# Fitting a two-helix minibinder to a rosid BTB/POZ protein

A tryptophan sits in the middle of this largely helical binding site, surrounded by greasy side chains with lysines at their edges. The target is a BTB/POZ domain-containing protein from rosids, and the binder is a pair of helices, 64 residues in all.

Target: MSWASQIVSKLEIMFEFVYSWVDSSDKILQVVEQACTAVEIIEIKLKVIEVAAKVLESKGYGTVILPTAKRHHMVKVWLPFVRVTKPFIDSVTTNYEDTGLKIDAEQWQSLESSFVSIVLALPSGDQAEILTEWLGNEHIRYPDFTEAFEVWCYRSKVAKRRLADIKGNHDMINTS

Starting binder: MSEEERDEILERLRREAHRKKQEFFEALDSGSPSNDRELFRALMEYLDAFEEYYDLLVEVLEEA

Structure prediction before any mutation:
Amino acid sequence: MSWASQIVSKLEIMFEFVYSWVDSSDKILQVVEQACTAVEIIEIKLKVIEVAAKVLESKGYGTVILPTAKRHHMVKVWLPFVRVTKPFIDSVTTNYEDTGLKIDAEQWQSLESSFVSIVLALPSGDQAEILTEWLGNEHIRYPDFTEAFEVWCYRSKVAKRRLADIKGNHDMINTS
Amino acid sequence: MSEEERDEILERLRREAHRKKQEFFEALDSGSPSNDRELFRALMEYLDAFEEYYDLLVEVLEEA
Repeated sequence: MSWASQIVSKLEIMFEFVYSWVDSSDKILQVVEQACTAVEIIEIKLKVIEVAAKVLESKGYGTVILPTAKRHHMVKVWLPFVRVTKPFIDSVTTNYEDTGLKIDAEQWQSLESSFVSIVLALPSGDQAEILTEWLGNEHIRYPDFTEAFEVWCYRSKVAKRRLADIKGNHDMINTS
Repeated sequence: MSEEERDEILERLRREAHRKKQEFFEALDSGSPSNDRELFRALMEYLDAFEEYYDLLVEVLEEA
């Protein structure tokens, strides 16, 4: 098997492996939300977040290209989970610090960057839905979509100004 | 380590991840509440096997 053929084969396996994980996300979260003990809940949530962060990581593994539908599915499924889980982990880590059950600030920041990157790569209608939901809920603090919202607002202002310029020129022609 | 040796490890990890995935879904489909502890263990084992294979496969692809 040629070098190029071996790389293509490994990429195809990687895509299938990642796509299968993404397609299974709902069932994985179904189990995670079933409580047994506080320690088991924390352990499984930390592990699930660790693996999901790797799957969402776009910058370090440019070999995996998620189609738009799978990116949207990942955000739709995992964003609500991360929103409630980050504060939960923060609230309980002071009680379990000695167990080593934690995610450090750099890991949380990396996951946050992955969500921001994926949202900014979605179609503008999907971005608007996610960002306006985030803006409408003052208690959501993670992920921080402030920069993404500012970019979205700037794009909207530019689009509105261009439409107003086109409409104004059209009105001048018609009313003259 | 030779490419052949690494490919053997990749295949072993792939089979292990697939086996753990099937065990997790079988445990989930059984639906018994008394199996919650076993279900969490099965999920943890699947996540560990997935991550081990994923990390090595990414490493191989990045070196290519």

Nothing here is measured: the complexes are predicted structures, and effects on binding are inferred from how their interfaces score. Each design is built on the best so far, the baseline, and compared with it. Mutated residues are always the binder's, and the residues they touch are the target's.

## The far end of helix 2

The first design changes Tyr53 to Phe and Tyr54 to His. Tyr53 rests on target Phe17, while Tyr54 lies against Met14, Val18 and Lys54 and hydrogen-bonds to that lysine's backbone. The modelled interaction is essentially unchanged, so the baseline stays. Phe53 adds Ile13, and His54 gives up Val18 and the backbone bond but bonds to Ser58. Gains and losses may cancel.

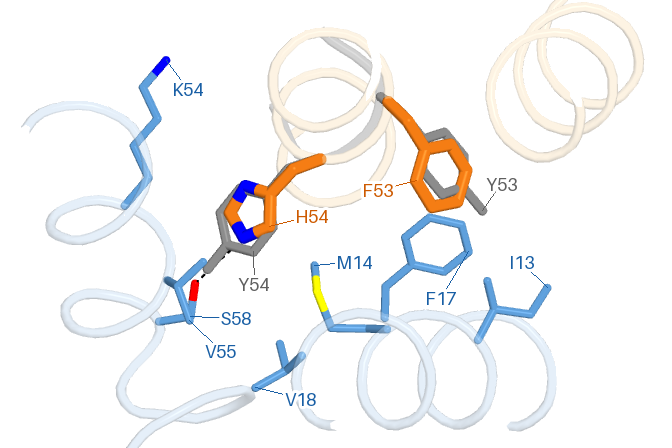
Tyr53 to Phe and Tyr54 to His near target Met14, Phe17 and Lys54, with old side chains gray, new ones orange and target residues blue. Here and below, any dashes link polar atoms that lie close in one sampled model; only those that persist from model to model count as bonds in the text.

A turn along, Leu57 touches target Lys10 and Met14. With Leu57 to Phe, the design is predicted to bind better and becomes the baseline. The ring keeps both neighbours and reaches Leu11, probably covering a hydrophobic patch more fully than leucine can.

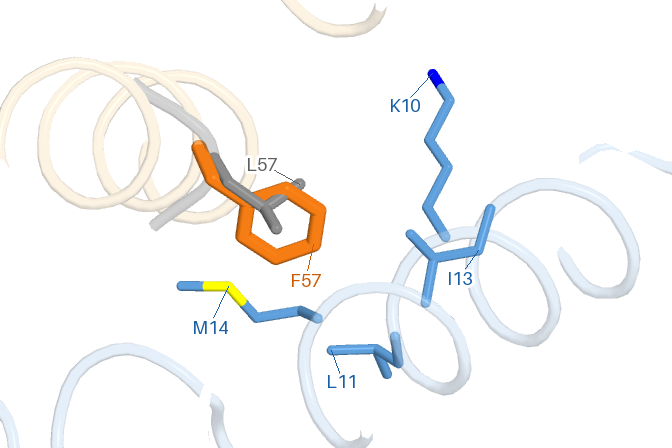
Leu57 to Phe beside target Lys10, Leu11 and Met14.

Next come Glu51 to Ser and Ala64 to Leu. Glu51 forms salt bridges with target Lys47 and Lys54, close to the like-charged Glu50, and Ala64, at the binder's tail, grazes Trp3 and Ile7. This pair is inferior by the score. Ser51 holds only a hydrogen bond to Lys54, and Leu64's closer packing on Trp3 and Ile7 brings no net benefit. Either mutation could be responsible.

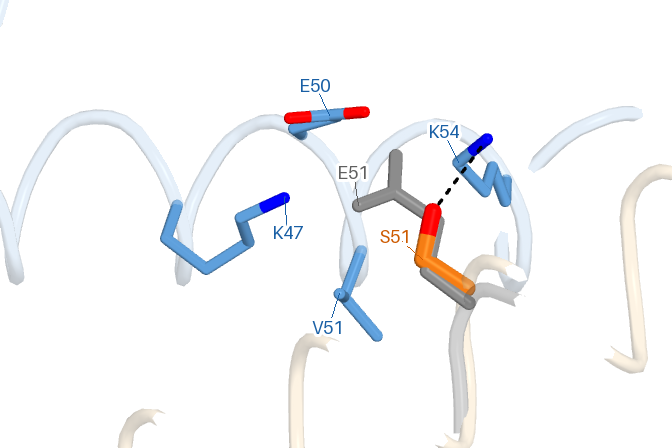
Glu51 to Ser near target Lys47, Glu50 and Lys54.

## The polar rim and the tyrosines

One design combines Lys21 to Arg and Phe25 to His in helix 1 with Asp36 to Arg in helix 2. Lys21 hydrogen-bonds to target Ser20, Phe25 leans on Ser24 and Lys27, and Asp36 brushes Gln34. The modelled interaction gets stronger, and all three are carried forward. Arg21 now bonds to Ser24 and the Ser20 backbone, His25 also bonds to Ser24, and binder Asp29 pairs with Lys27. Arg36 only skims the surface. Hydrogen-bonding groups plausibly suit this serine-lined rim, though the credit cannot be divided.

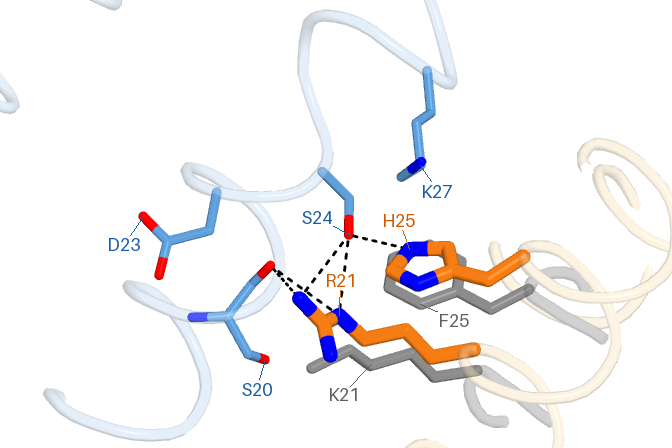
Lys21 to Arg and Phe25 to His beside target Ser20, Ser24 and Lys27.

Tyr46, on helix 2, rests on the central tryptophan, target Trp21. Tyr46 to Phe is tried with Tyr54 to His, at the position touching Met14, Val18 and Lys54. Predicted binding is much worse. Phe46 keeps Trp21 and adds Ser24 and Ile28, while His54 bonds to Tyr61 and loses Val18 and the Lys54 backbone. The first design tolerated His54, so its effect may depend on context, or Tyr46's hydroxyl may matter.

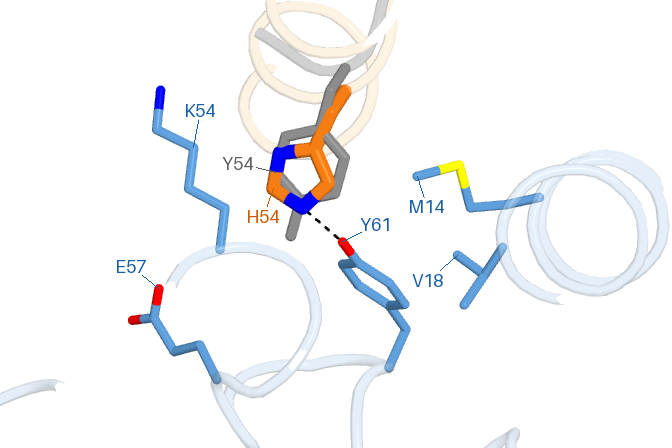
Tyr54 to His among target Met14, Val18, Lys54 and Tyr61.

## Along the face of helix 2

Phe40 nestles among target Val31, Gln34, Ile41 and Ile44. Phe40 to Ile comes with Arg21 to Lys at the serine rim and Glu51 to Ser between the lysines. The score hardly moves, and the baseline stands. Ile40 touches Val31, Ala35 and Glu40, while Lys21 and Ser51 make only glancing contact. Small gains elsewhere, at Lys10, Ile13 and Ile7, may compensate.

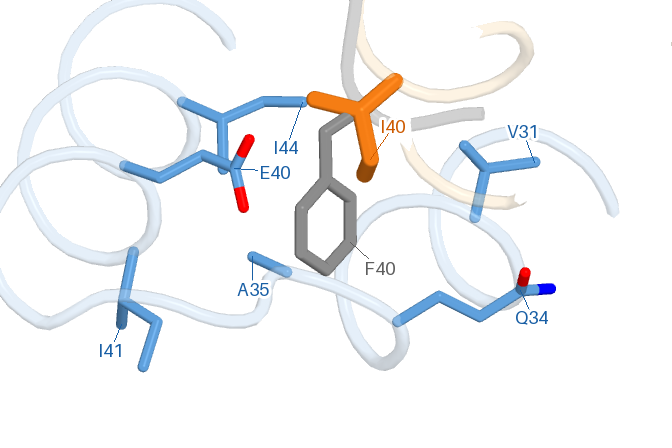
Phe40 to Ile near target Val31, Ala35, Ile41 and Ile44.

Glu51 to Ser on its own tests the salt bridges to target Lys47 and Lys54. The design is predicted to bind about as well, and is not adopted. Serine scarcely reaches the target, so perhaps the glutamate's attraction to the lysines is offset by repulsion from Glu50.

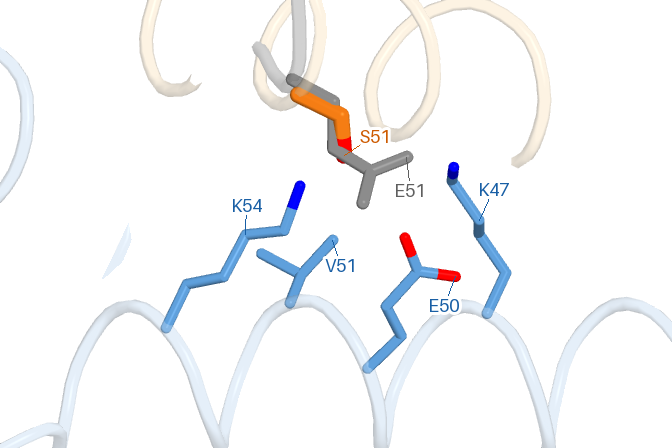
Glu51 to Ser facing target Lys47, Glu50, Val51 and Lys54.

Phe40 to Ile is also tried alone, replacing the ring that spans target Val31, Ile41 and Ile44. The modelled interaction gets weaker. Ile40 retains only a contact with Ala35. The shorter, branched side chain seems unable to fill this hydrophobic space, a cost the earlier combination may have masked.

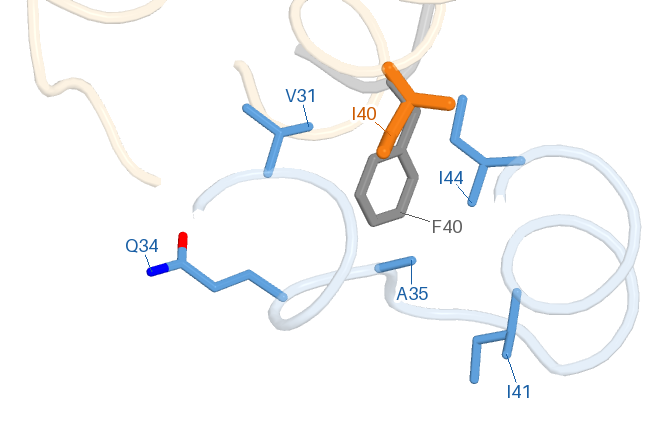
Phe40 to Ile by target Val31, Gln34, Ala35, Ile41 and Ile44.

Tyr54 to Gln puts a flexible amide in place of the ring lying on target Met14, Val18 and Lys54. It is far inferior by the score. Gln54 touches only Met14, and the backbone hydrogen bond is gone. This position probably needs a ring's broad surface, which histidine partly supplies and glutamine does not.

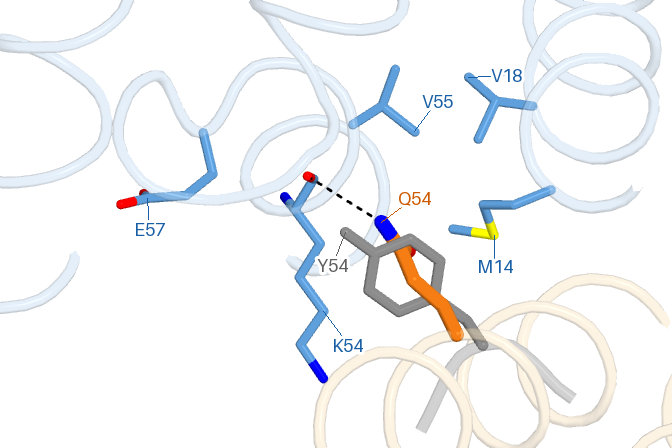
Tyr54 to Gln near target Met14, Val18 and Lys54.

## Aromatic contacts and the edges

Three rings change together: Phe24 to Leu, Tyr53 to His and Phe57 to Trp. Phe24, in helix 1, covers target Lys27, Ile28 and Val31; Tyr53 covers Met14 and Phe17; and Phe57 covers Lys10, Leu11 and Met14. The result is predicted to bind much worse. Leu24 just brushes Val31, His53 loses Met14, and Trp57, despite its size, loses Leu11. Thinner packing at all three sites is the likely cause.

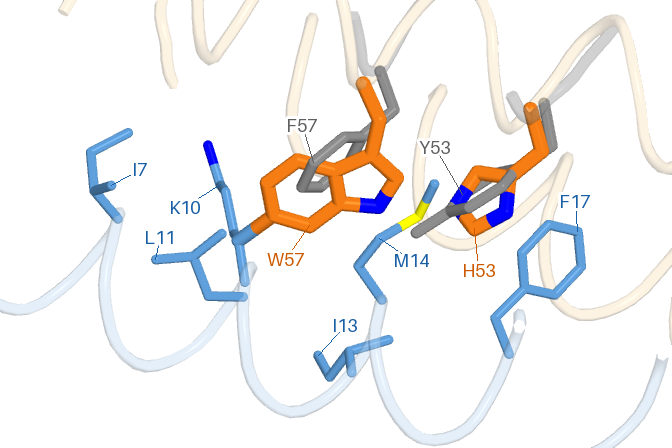
Tyr53 to His and Phe57 to Trp near target Lys10, Leu11, Met14 and Phe17.

At the periphery, Asp29 pairs with target Lys27, Arg36 skims the loop around Gln34, and Ala64 has no steady partner. Asp29 to Arg, Arg36 to Asn and Ala64 to Glu leave the modelled interaction level with the baseline, which is kept. Arg29 loses contact, Asn36 grazes Gln34, and Glu64 pairs with Lys10. One exposed salt bridge may simply substitute for another.

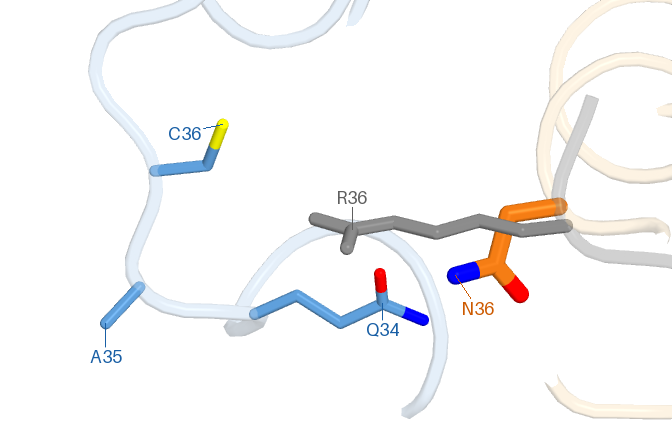
Arg36 to Asn beside target Gln34, Ala35 and Cys36.

Arg14, in helix 1, lies on target Phe17, and Tyr46 on Trp21. With Arg14 to His and Tyr46 to Phe, the modelled interaction weakens. Both contacts survive and His14 adds Met14, but binder Arg21 slips off Ser20 and Asp29 parts from Lys27. Both designs containing Phe46 fall behind, which casts suspicion on it without isolating it.

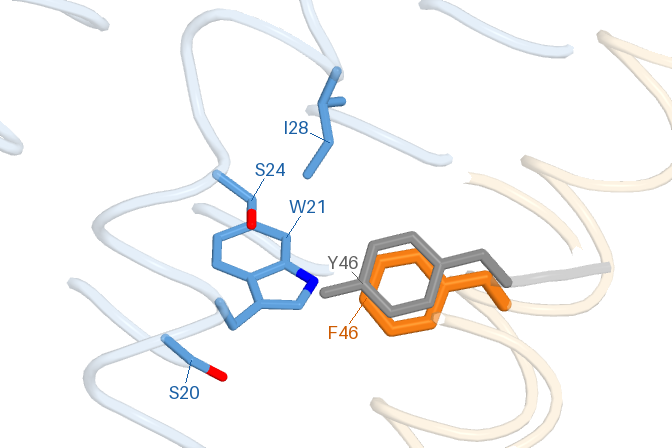
Tyr46 to Phe next to target Trp21, Ser24 and Ile28.

Ala17, also in helix 1, sits against target Phe17. Ala17 to Met is paired with Phe57 to Met, at the patch of Lys10, Leu11 and Met14. Predicted binding drops sharply. Met57 trades Leu11 for Ile13, and Met17 still touches only Phe17, which binder Arg14 no longer reaches. Crowding at position 17, the missing ring at 57, or both could explain it.

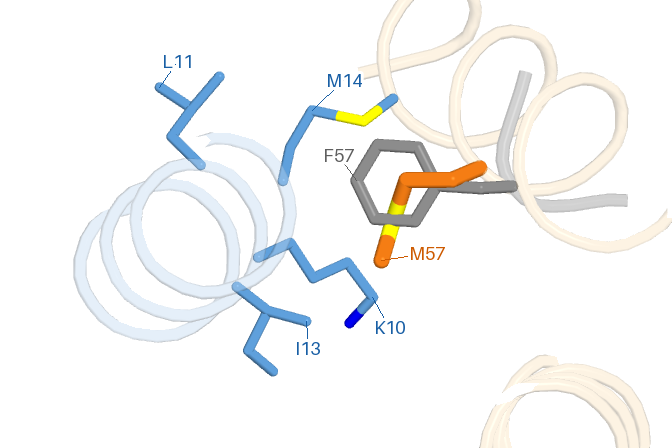
Phe57 to Met among target Lys10, Leu11, Ile13 and Met14.

## Around Trp21 and Val31

Leu28, in helix 1, touches target Lys27 and Gln30, while Leu47, in helix 2, sits among Trp21, Lys47, Val48 and Val51. Leu28 to Ile with Leu47 to Met is superior by the score and becomes the baseline. Ile28 adds Val31, and Met47 keeps the same neighbours. Flexible methionine may fit the hollow more comfortably, but the contacts do not reveal which mutation helps.

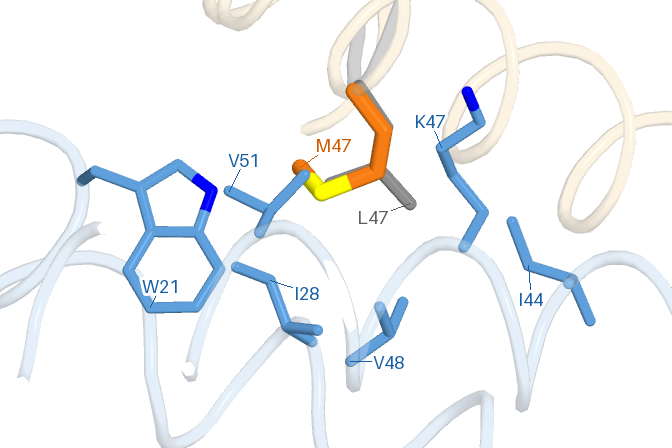
Leu47 to Met among target Trp21, Lys47, Val48 and Val51.

The next design takes Ala17 to Tyr, Leu43 to Ile and Met47 to Gln. Ala17 faces target Phe17, Leu43 meets Ile28, Val31, Ile44 and Val48, and Met47 fills the hollow by Trp21. The modelled interaction gets much weaker, and the binder shifts position. Tyr17 reaches Ile13 and bonds to Glu16, but both Ile43 and Gln47 lose Val48. A polar amide probably suits the hollow poorly, and tyrosine's bulk may displace helix 1.

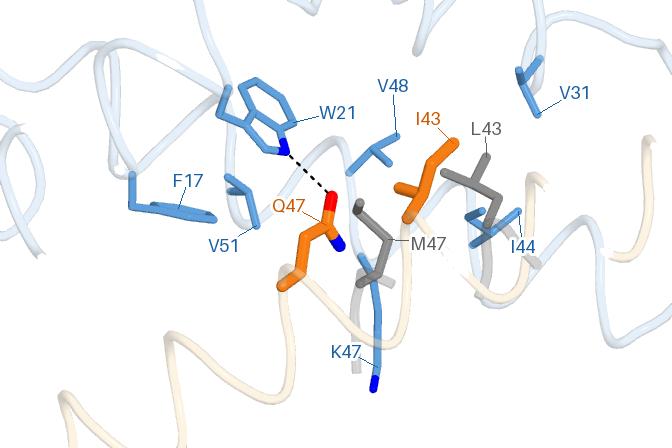
Leu43 to Ile and Met47 to Gln near target Trp21, Ile44 and Val48.

Another combination is Ala17 to Arg opposite target Phe17, His25 to Gln at Ser24 and Lys27, and Leu43 to Phe in the cluster around Ile44. It is predicted to bind far worse, again with a shifted binder. Arg17 leaves Phe17 for a salt bridge with Glu16, Gln25 loses the Ser24 bond, and Phe43 keeps leucine's neighbours. Both shifted designs enlarge position 17 and alter 43, so either site may lack room for change.

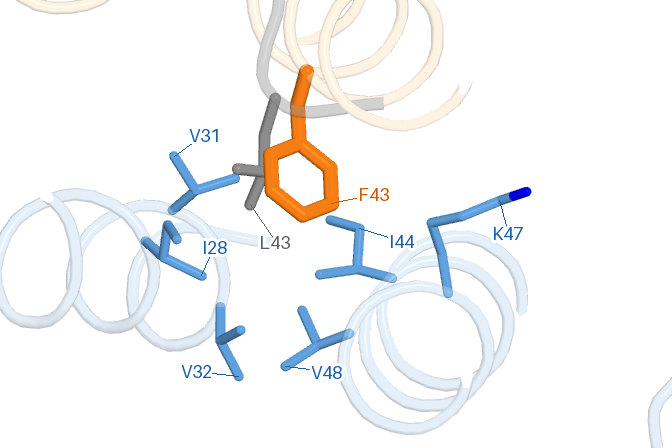
Leu43 to Phe among target Ile28, Val31, Ile44 and Val48.

Binder Ile28 touches target Lys27, Gln30 and Val31, and Phe57 covers Lys10, Leu11 and Met14. Ile28 to Phe with Phe57 to Leu proves greatly inferior by the score. Phe28 finds no new partner, and Leu57 loses Leu11. That agrees with the earlier advantage of phenylalanine at 57, though Phe28 may add to the cost.

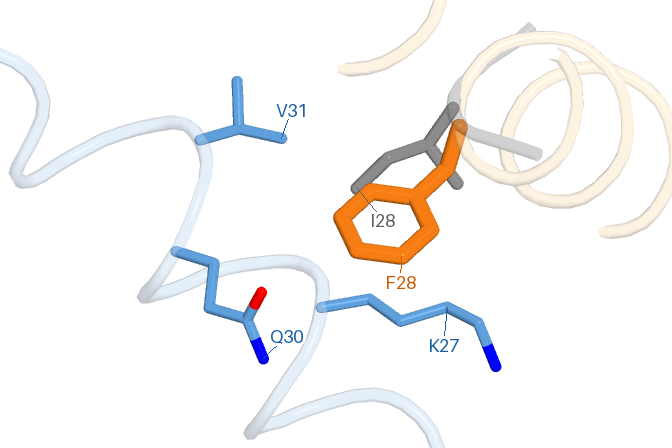
Ile28 to Phe beside target Lys27, Gln30 and Val31.

## The rings facing Phe17

Tyr53 to Trp enlarges the ring resting on target Met14 and Phe17. The design is predicted to bind worse. Trp53 keeps both and adds Ile13, but binder Phe50 loses Val18 and Asp7 loses its salt bridge to Lys10. The larger ring may unsettle the surrounding packing.

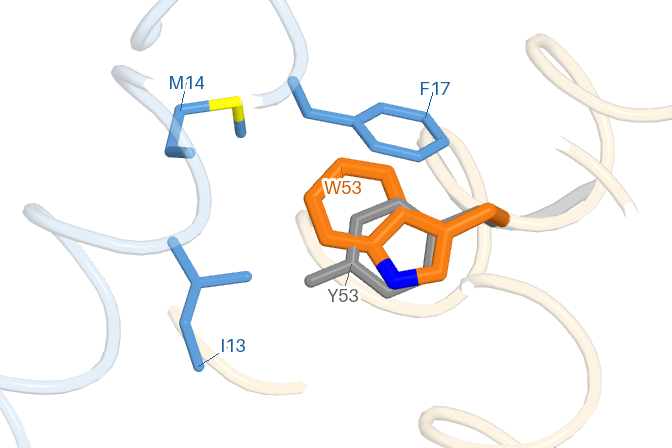
Tyr53 to Trp against target Ile13, Met14 and Phe17.

Phe50 sits centrally on helix 2, touching target Phe17, Val18, Trp21, Val51 and Val55. Phe50 to Trp is combined with Met47 to Ala in the neighbouring hollow, and the modelled interaction gets weaker. Trp50 has the same partners, while Ala47 falls short of Val48 and Val51. A cavity at 47 is plausible, though the tryptophan's own effect is unresolved.

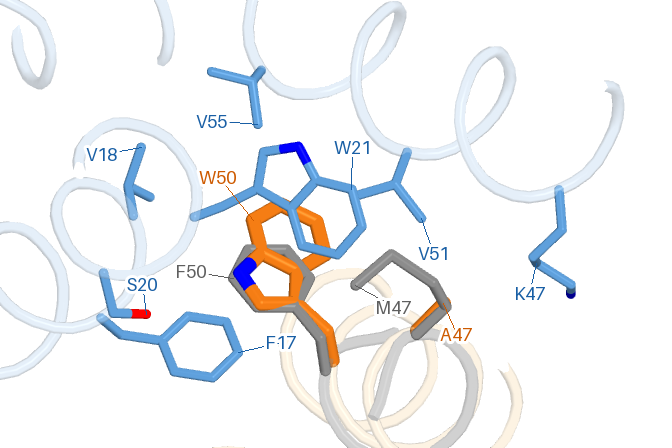
Met47 to Ala and Phe50 to Trp around target Trp21, Val51 and Val55.

## What the target wants

The best design carries Lys21 to Arg, Phe25 to His, Leu28 to Ile, Asp36 to Arg, Leu47 to Met and Leu57 to Phe. Its interface is confidently modelled, and it is predicted to bind far better than the start.

Final binder: MSEEERDEILERLRREAHRKRQEFHEAIDSGSPSNRRELFRALMEYMDAFEEYYDLFVEVLEEA

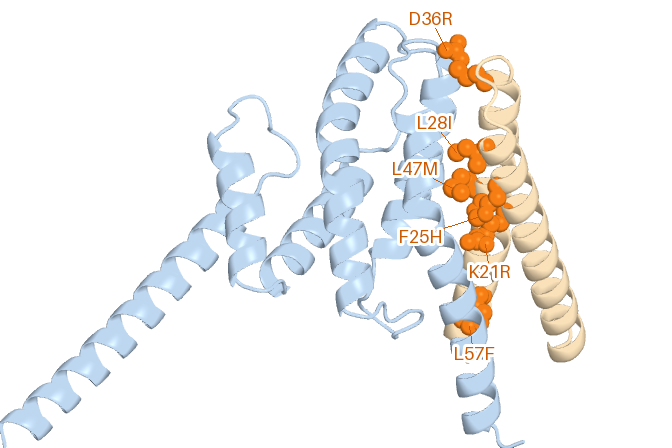
The final complex, with the target pale blue, the binder pale orange and side chains that differ from the start as orange spheres.

The predictions favor a hydrophobic stripe along helix 2. Single mutations give the clearest support to Phe40 near target Val31 and Ile41, Tyr54 across Met14 and Val18, and Phe57 reaching Leu11, and they prefer tyrosine to tryptophan at 53. Combined mutations point, less certainly, to Leu43, Tyr46, Met47 and Phe50 around target Trp21 and Ile44.

On helix 1, the favored pattern is a small residue at 17, Phe24 and Ile28 against target Val31, and hydrogen-bonding Arg21 and His25 along the serine rim. Charges at binder positions 29, 36 and 51 appear more negotiable.

The models argue against shrinking the core side chains, putting glutamine into hydrophobic sites, crowding position 17, or assuming that a larger ring will pack better.